The starting design was a 122-residue nanobody, modelled against a bacterial DUF3791 domain-containing protein.

Target: MKTTKPDYGLNEIEFAIFCIENIATSLNKDSVETYDILKTTGILDEYILPCYDVLHTQGKDYIINDIIELMKRKGVEERSDKV

Starting design: QVQLVETGGGLVQAGGSLRLSCAASGNNFRILVMGWYRQAPGKQRELVAAILRRGGTYYADSVQGRFTISRDNAKNAVYLQMNSLTPEDTAVYFCNANILDYDDGGRLSYYWGQGTQVTVSS

In silico complex, binder last:
């Protein structure tokens, strides 16, 4: 059963910001553009925030590369699904 | 749709071992994160162990060295080997998975199992 009403606290929000800023730096994109991508792909709301408990325990490089790979997969999946 | 199936709970004497299994069944999905949480009566649910798709792992301090999480990619299954159990390990154990579902438009979803009781007697 999926819950969609957890009260995300300061720790989860700070982690999300950490991810956005570091992904933006890694991809040489601005933070607003990065946020928009993570939001529209569902990665922010359905991966980063819900998996905070696990993700934040990993090293920075692991986390950032993991999310970037997921962004690439979502792009391929979206193209395959609709076209 | 993806379903999580938990097995392996039960009653065991202190010092004993149990092996929990959590298998995700369905088609055309990828497991991103899979973990075990536990909840003892009157306590909040806590993360016990987790494994990520690229092999990263996590263990709570209270179980480090006694519990081992492992993965069978062919079966989309994750196992929690629990050794040297004590009464303090008594709880309902829940499997949790975050999944990329290719049949659902590449939707990211997370699922909880129904829980399995682990009871450790002295």
């Amino acid at each position: 059963m999926k819950t969609t009403k957890p009260d995300y606290g300061l720790n989860e929000i700070e982690f999300a910001i950490f991810c956005i800023e570091n992904i933006a730096t890694s991809l040489n994109k601005d933070s607003v553009e990065t946020y928009d991508i993570l939001k529209t792909t569902g990665i922010l709301d359905e991966y980063i925030l819900p998996c905070y408990d696990v993700l934040h325990t990993q090293g920075k490089d692991y986390i950032i590369n993991d999310i970037i790979e997921l962004m690439k997969r979502k792009g391929v999946e979206e193209r395959s699904d609709k076209v | 749709q993806v379903q999580l199936v938990e097995t392996g709970g039960g009653l065991v004497q202190a010092g004993g071992s149990l092996r929990l299994s959590c298998a995700a069944s369905g088609n055309n999905f990828r497991i991103l994160v899979m973990g075990w949480y536990r909840q003892a009566p009157g306590k909040q649910r806590e993360l016990v162990a987790a494994i990520l798709r690229r092999g990263g792992t996590y263990y709570a301090d209270s179980v480090q060295g006694r519990f081992t999480i492992s993965r069978d990619n062919a079966k989309n299954a994750v196992y929690l080997q629990m050794n040297s159990l004590t009464p303090e390990d008594t709880a309902v154990y829940f499997c949790n998975a975050n999944i990329l579902d290719y049949d659902d438009g590449g939707r990211l979803s997370y699922y909880w199992g129904q829980g399995t009781q682990v009871t450790v007697s002295s």

Residues are numbered sequentially along each chain, not by an antibody scheme. All structures and effects on binding were computed, and none was measured.

The nanobody sat against a mostly helical surface. In CDR1, Leu32 and Val33 covered a hydrophobic patch formed by target Tyr47, Cys51, Val54 and Leu70. CDR2 lay along target Thr57, Gln58 and Tyr62, and its Arg53 formed salt bridges with target Asp66 and Glu69. CDR3 reached target Glu46, Arg73 and Lys74, while framework residues Tyr37 and Leu47 met target Asp53.

The first variant, V33I with R54F, was predicted to bind more strongly than the starting design. Ile33 kept the valine's contacts with target Tyr47, Cys51 and Val54 and also reached Leu55. Arg54 had rested only on target Tyr62, whereas Phe54 added a backbone hydrogen bond to it and spread over Asp66 and Glu69. Either gain in packing could have helped. Both substitutions were carried forward as the running best.

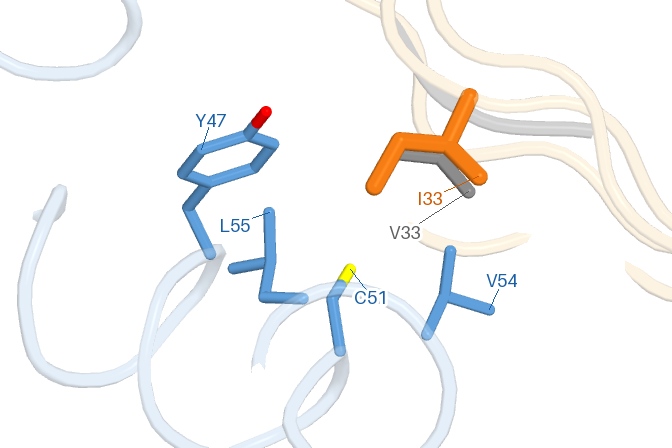
V33I beside target Tyr47, Cys51, Val54 and Leu55, with the old side chain gray, the new one orange and target residues blue, as in all close-ups. Each close-up shows one of several predicted models, with close polar atoms joined by dashes; only those that persist from model to model count as bonds in the text.

In the presence of G56I and Y58H, predicted binding appeared diminished. Ile56 leaned on target Tyr62, which the glycine had only grazed, and His58 lay against target Thr57 as the tyrosine had. However, binder Phe54 and Thr57 lost their backbone hydrogen bonds to target Tyr62 and Gln58. Although Arg53 gained one to Tyr62, the loop may have fitted less well. The pair was dropped.

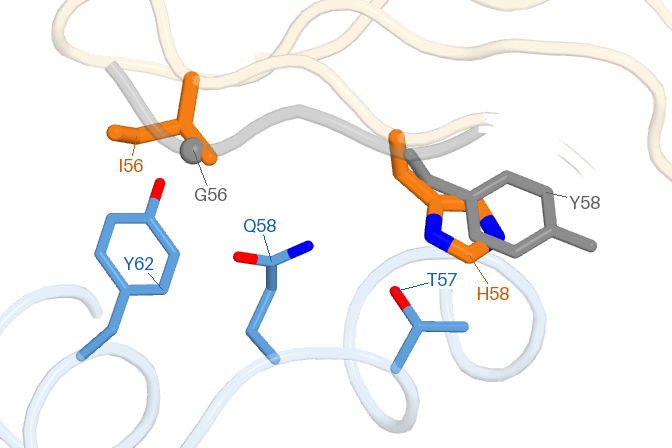
Y58H and G56I with target Thr57, Gln58 and Tyr62.

With L32Y, the binder's predicted rank fell far below the running best. Leu32 had nestled against target Tyr47 and Leu70, and the variant could not be placed reliably on the target. A larger ring with a polar tip may have suited this hydrophobic site poorly. Leucine stayed.

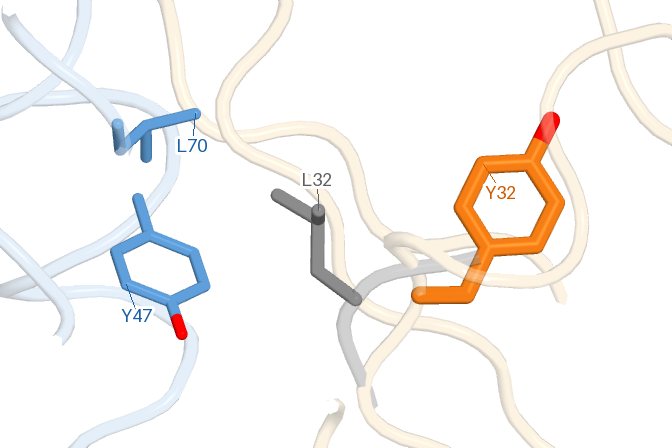
L32Y laid onto the earlier design's pose, with target Tyr47 and Leu70.

L108I, when placed in the running best, shifted predicted binding favorably. Leu108 in CDR3 had touched target Ile43, Glu46 and Leu70. Ile108 lay against Glu46 and Tyr47 and made a backbone hydrogen bond to Glu46, while binder Asn98 lost its own bond to that residue. Branching closer to the backbone may have seated the loop better without sacrificing hydrophobic character. L108I was kept.

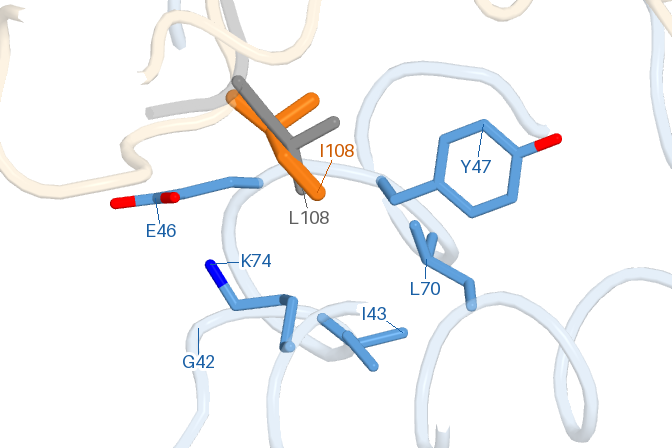
L108I with target Ile43, Glu46, Tyr47 and Leu70.

Carrying F54G and Y110N, the binder was expected to attach about as firmly as the running best. Gly54 gave up the ring's packing and only brushed target Tyr62. Asn110 scarcely reached target Met1 and Cys51, the latter previously covered by Tyr110. The contacts did not explain why losing both rings cost so little, but neither seemed indispensable. The running best was unchanged.

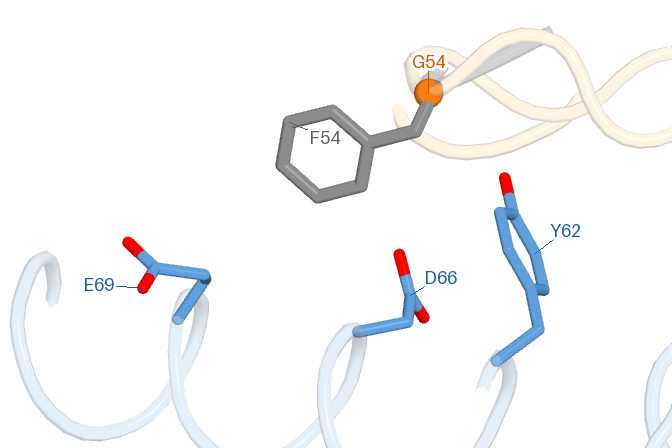
F54G with target Tyr62, Asp66 and Glu69.

The variant with R53H and Y102H probably bound far worse, by prediction. Arg53 had held target Asp66 through a salt bridge and a hydrogen bond to its backbone. The shorter, mostly neutral His53 lost both and made only glancing contact with target Arg73. His102 hydrogen-bonded to target Glu77, where the tyrosine had packed. The lost charge pair was the likelier cause, though this variant did not isolate it. Neither substitution was kept.

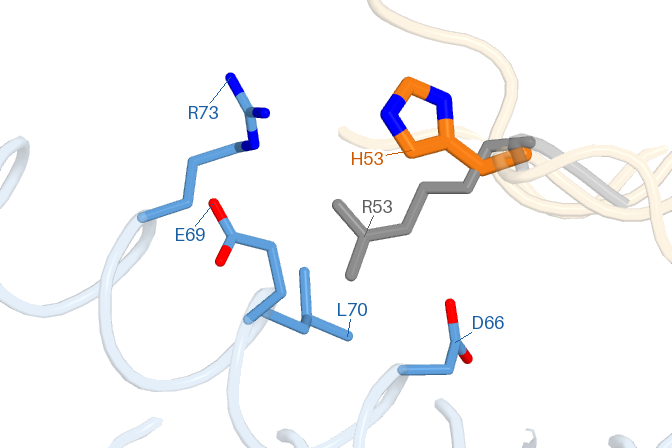
R53H with target Asp66, Glu69, Leu70 and Arg73.

Assessed next, F54W was predicted to bind far less strongly than the running best. Trp54 retained the phenylalanine's contacts with target Tyr62, Asp66 and Glu69 and even added a hydrogen bond to Asp66. Elsewhere, binder Ile108 left target Tyr47 and Asn98 regained its bond to Glu46. The larger ring may have nudged the whole binder, but the contacts did not account for so large a loss. Phe54 stayed.

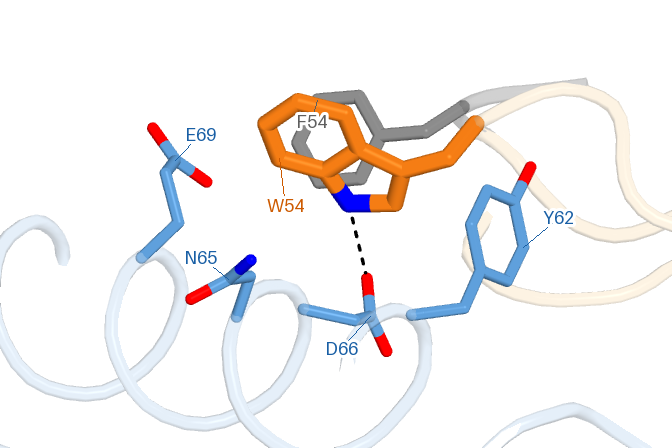
F54W with target Tyr62, Asn65, Asp66 and Glu69.

With L32V and F54Y present, computed binding appeared greatly diminished. No dependable pose emerged, so the new contacts were unknown. Valine might have been too short to span target Tyr47 and Leu70, or the added hydroxyl at position 54 might have fitted poorly near target Asp66 and Glu69. Both were discarded.

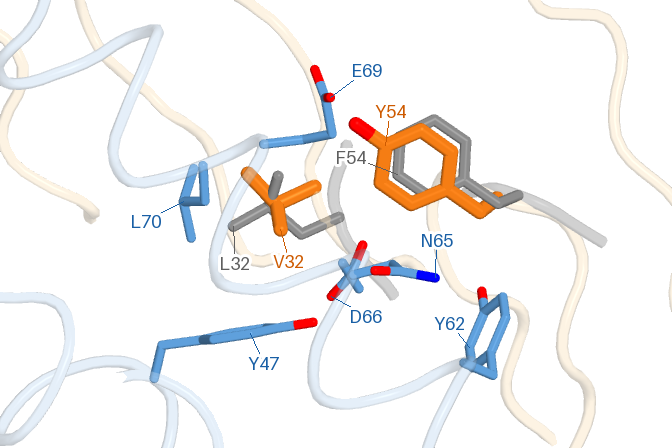
F54Y and L32V with target Tyr47, Tyr62, Asp66, Glu69 and Leu70.

Y58V with N98D likely ranked far below the running best in predicted binding, and this complex too was uncertain. Tyr58 had covered target Thr57, and Asn98 had sat on target Tyr47 and Cys51. Aspartate would bring a negative charge to that hydrophobic patch, near target Glu46, while valine would offer less surface than tyrosine. Either could have been responsible, and neither was kept.

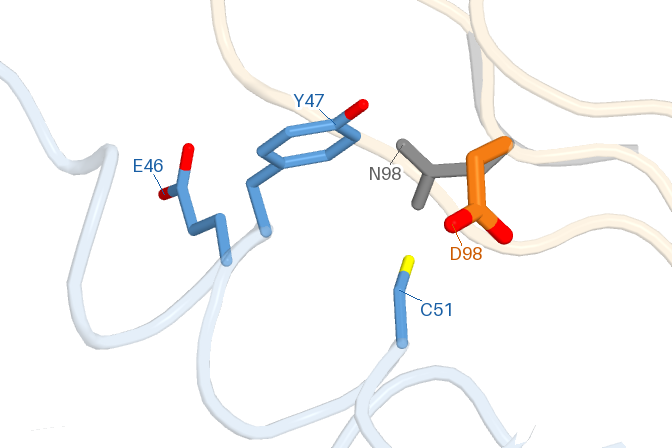
N98D laid onto the earlier design's pose, with target Glu46, Tyr47 and Cys51.

Placing R53Y in the running best shifted predicted binding sharply for the worse. Tyr53 lost the salt bridge and hydrogen bond to target Asp66 and hardly touched Tyr62. Binder Ile108 also lost its bond to target Glu46 and its packing on Tyr47. This single substitution supported the inference that the acidic site favored a long, positive side chain, despite target Arg73 nearby. Arg53 stayed.

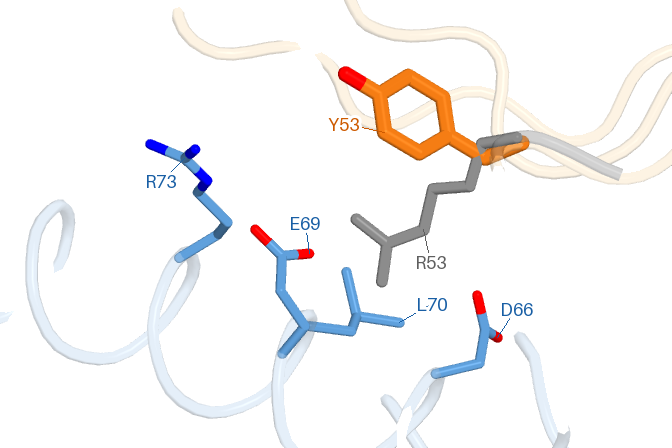
R53Y with target Asp66, Glu69, Leu70 and Arg73.

Carrying R30Y and Y58K, the binder was modelled as attaching with about equal firmness. Tyr30 packed against target Arg73, replacing a close approach of two positive charges. Lys58 kept contact with target Thr57 and hydrogen-bonded to the backbone of Asp53. CDR3 gained contacts, but binder Leu47 came away from target Asp53 and Val54, and Arg53 lost its hydrogen bond to the Asp66 backbone. Gains and losses may have cancelled, and the pair was not adopted.

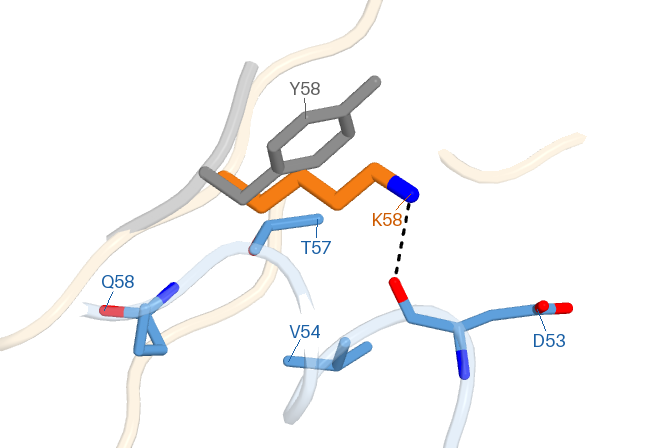
Y58K with target Asp53, Val54, Thr57 and Gln58.

The Y58I variant probably bound much worse, as computed. Ile58 touched target Val54 as well as Thr57, but across the interface binder Asn98 and Ile108 both lost target Tyr47. A side chain branched near the backbone may have tilted the binder away from that patch. Tyr58 stayed.

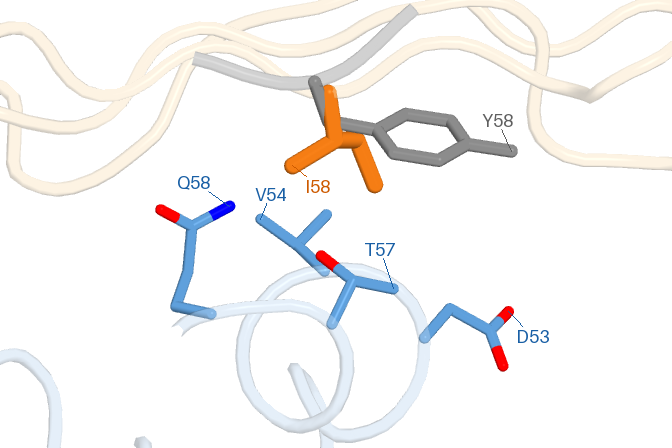
Y58I with target Asp53, Val54, Thr57 and Gln58.

When R30Y was assessed with Y110P, the variant was predicted to bind more strongly than the running best. Tyr30 again lay on target Arg73, while Pro110 gave up the tyrosine's contact with target Cys51 and made no lasting one of its own. Binder Arg53 and Ile108 both gained packing on target Leu70, though Asn98 left Tyr47. Relief of charge repulsion or a stiffer CDR3 could have contributed, and the two were not separated. Both were carried forward.

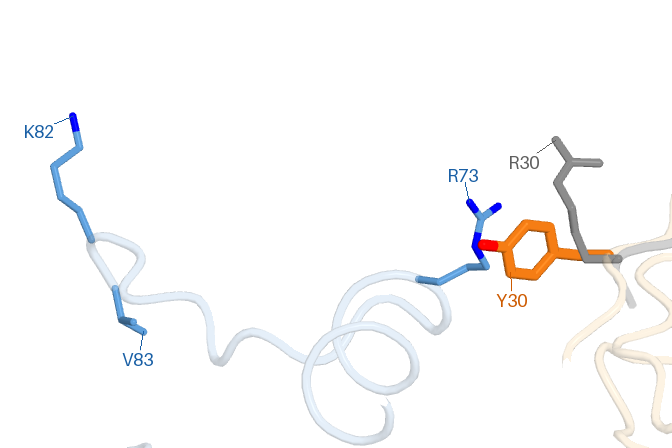
R30Y with target Arg73, Lys82 and Val83.

In the presence of L32Y and T57I, modelled binding appeared much diminished. Tyr32 retained the leucine's contacts with target Tyr47 and Leu70 and hydrogen-bonded to Arg73. Ile57 kept the threonine's backbone bond to target Gln58. Yet neighboring binder Arg53 lost target Leu70 and its bond to the Asp66 backbone, and Gly56 lost its bond to Tyr62. The larger ring may have displaced CDR2, although T57I could also have done so. Both were dropped.

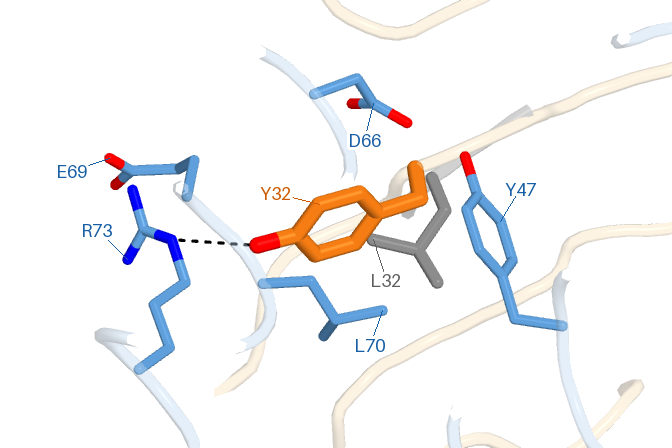
L32Y with target Tyr47, Asp66, Glu69, Leu70 and Arg73.

With Y30F and Y58W, the binder was expected to rank below the running best. The new rings still rested on target Arg73 and Thr57, respectively, but binder Arg53 again lost Leu70 and its bond to the Asp66 backbone. That loosening offered a possible explanation, without showing which substitution caused it. Both tyrosines stayed.

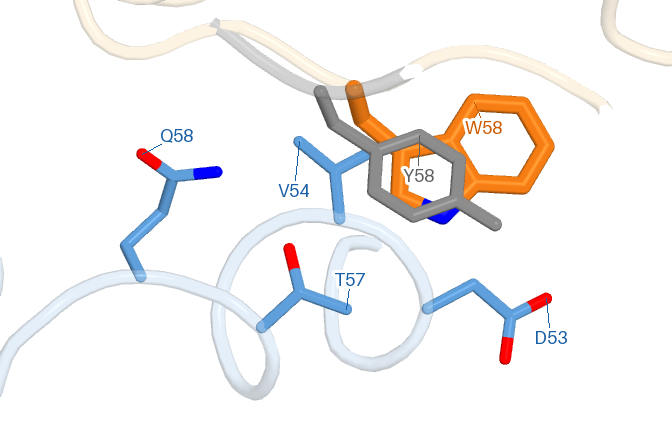
Y58W with target Asp53, Val54, Thr57 and Gln58.

L32Y alone, placed in the updated running best, gave a large unfavorable shift in predicted binding. Once more no trustworthy pose replaced the leucine's fit against target Tyr47 and Leu70. The poor tolerance for tyrosine thus persisted despite the changes elsewhere, and Leu32 was retained.

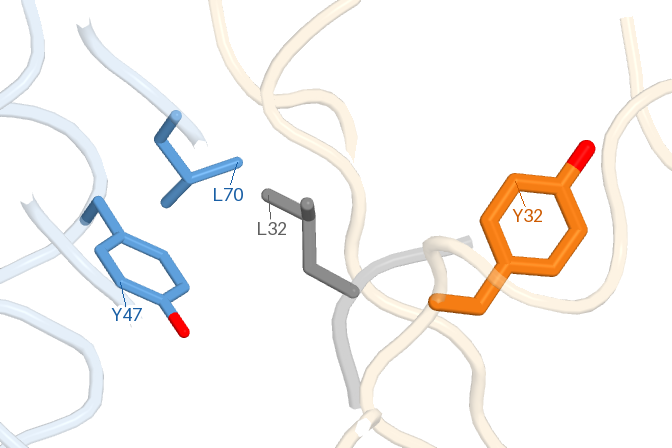
L32Y laid onto the earlier design's pose, with target Tyr47 and Leu70.

Carrying F54I and Y58F, the binder was predicted to attach less firmly. Ile54 still touched target Tyr62 and Asp66 but lost Glu69 and the backbone bond to Tyr62, while Phe58 stayed on target Thr57. Binder Leu52 left target Val54 and Tyr62, and Arg53 lost its bond to the Asp66 backbone. Since glycine at 54 had been tolerated in another pairing, this wider disturbance of CDR2 seemed a likelier cause than the missing ring. The pair was dropped.

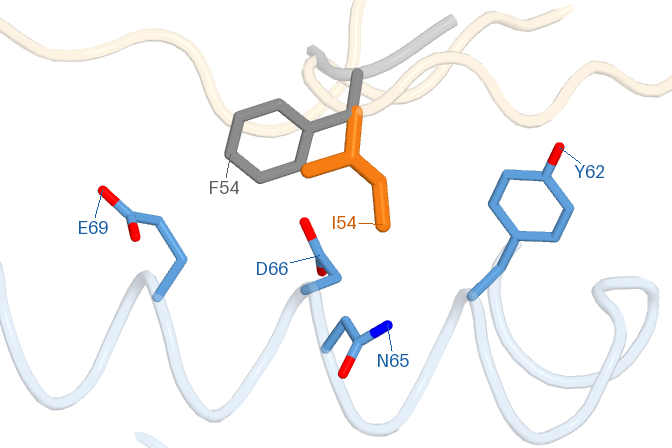
F54I with target Tyr62, Asn65, Asp66 and Glu69.

The variant with Y30D and F54M probably bound about equally, according to the prediction. Asp30 exchanged packing on target Arg73 for a salt bridge. Met54 preserved the backbone bond to target Tyr62 and packed on Tyr62 and Asp66, but not Glu69. The new charge pair may have offset losses that included binder Tyr102's hydrogen bond to Arg73. The running best was unchanged.

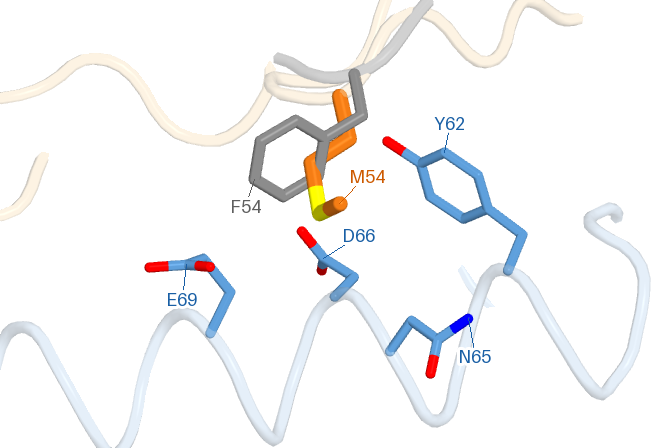
F54M with target Tyr62, Asn65, Asp66 and Glu69.

The best design overall carried R30Y, V33I, R54F, L108I and Y110P. Its interface was modelled with confidence, and it was predicted to bind far better than the starting design.

Final design: QVQLVETGGGLVQAGGSLRLSCAASGNNFYILIMGWYRQAPGKQRELVAAILRFGGTYYADSVQGRFTISRDNAKNAVYLQMNSLTPEDTAVYFCNANILDYDDGGRISPYWGQGTQVTVSS

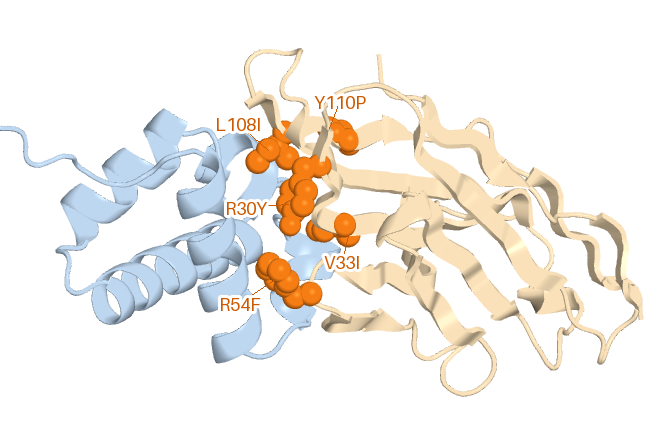
The whole final complex, with the target pale blue, the binder pale orange and side chains that differ from the start as orange spheres.

Taken together, the predictions favored medium-sized aliphatic side chains over the target's hydrophobic patch: binder Leu32 on Tyr47 and Leu70, Ile33 reaching Leu55, and Ile108 on Glu46, Tyr47 and Leu70. They favored arginine at binder position 53, paired with target Asp66, and a CDR2 backbone bonded to target Gln58 and Tyr62. Tyr58 suited target Thr57. Opposite target Arg73, tyrosine or aspartate at position 30 appeared acceptable, though each was tested only in combination. Position 54 accommodated phenylalanine and, in paired substitutions, methionine or glycine, while position 110 needed no steady contact. The clearest substitutions to avoid were tyrosine at 32 or 53, tryptophan at 54 and isoleucine at 58. An extra local contact was no guarantee of better predicted binding, especially when the hold on target Tyr47 or Asp66 loosened elsewhere.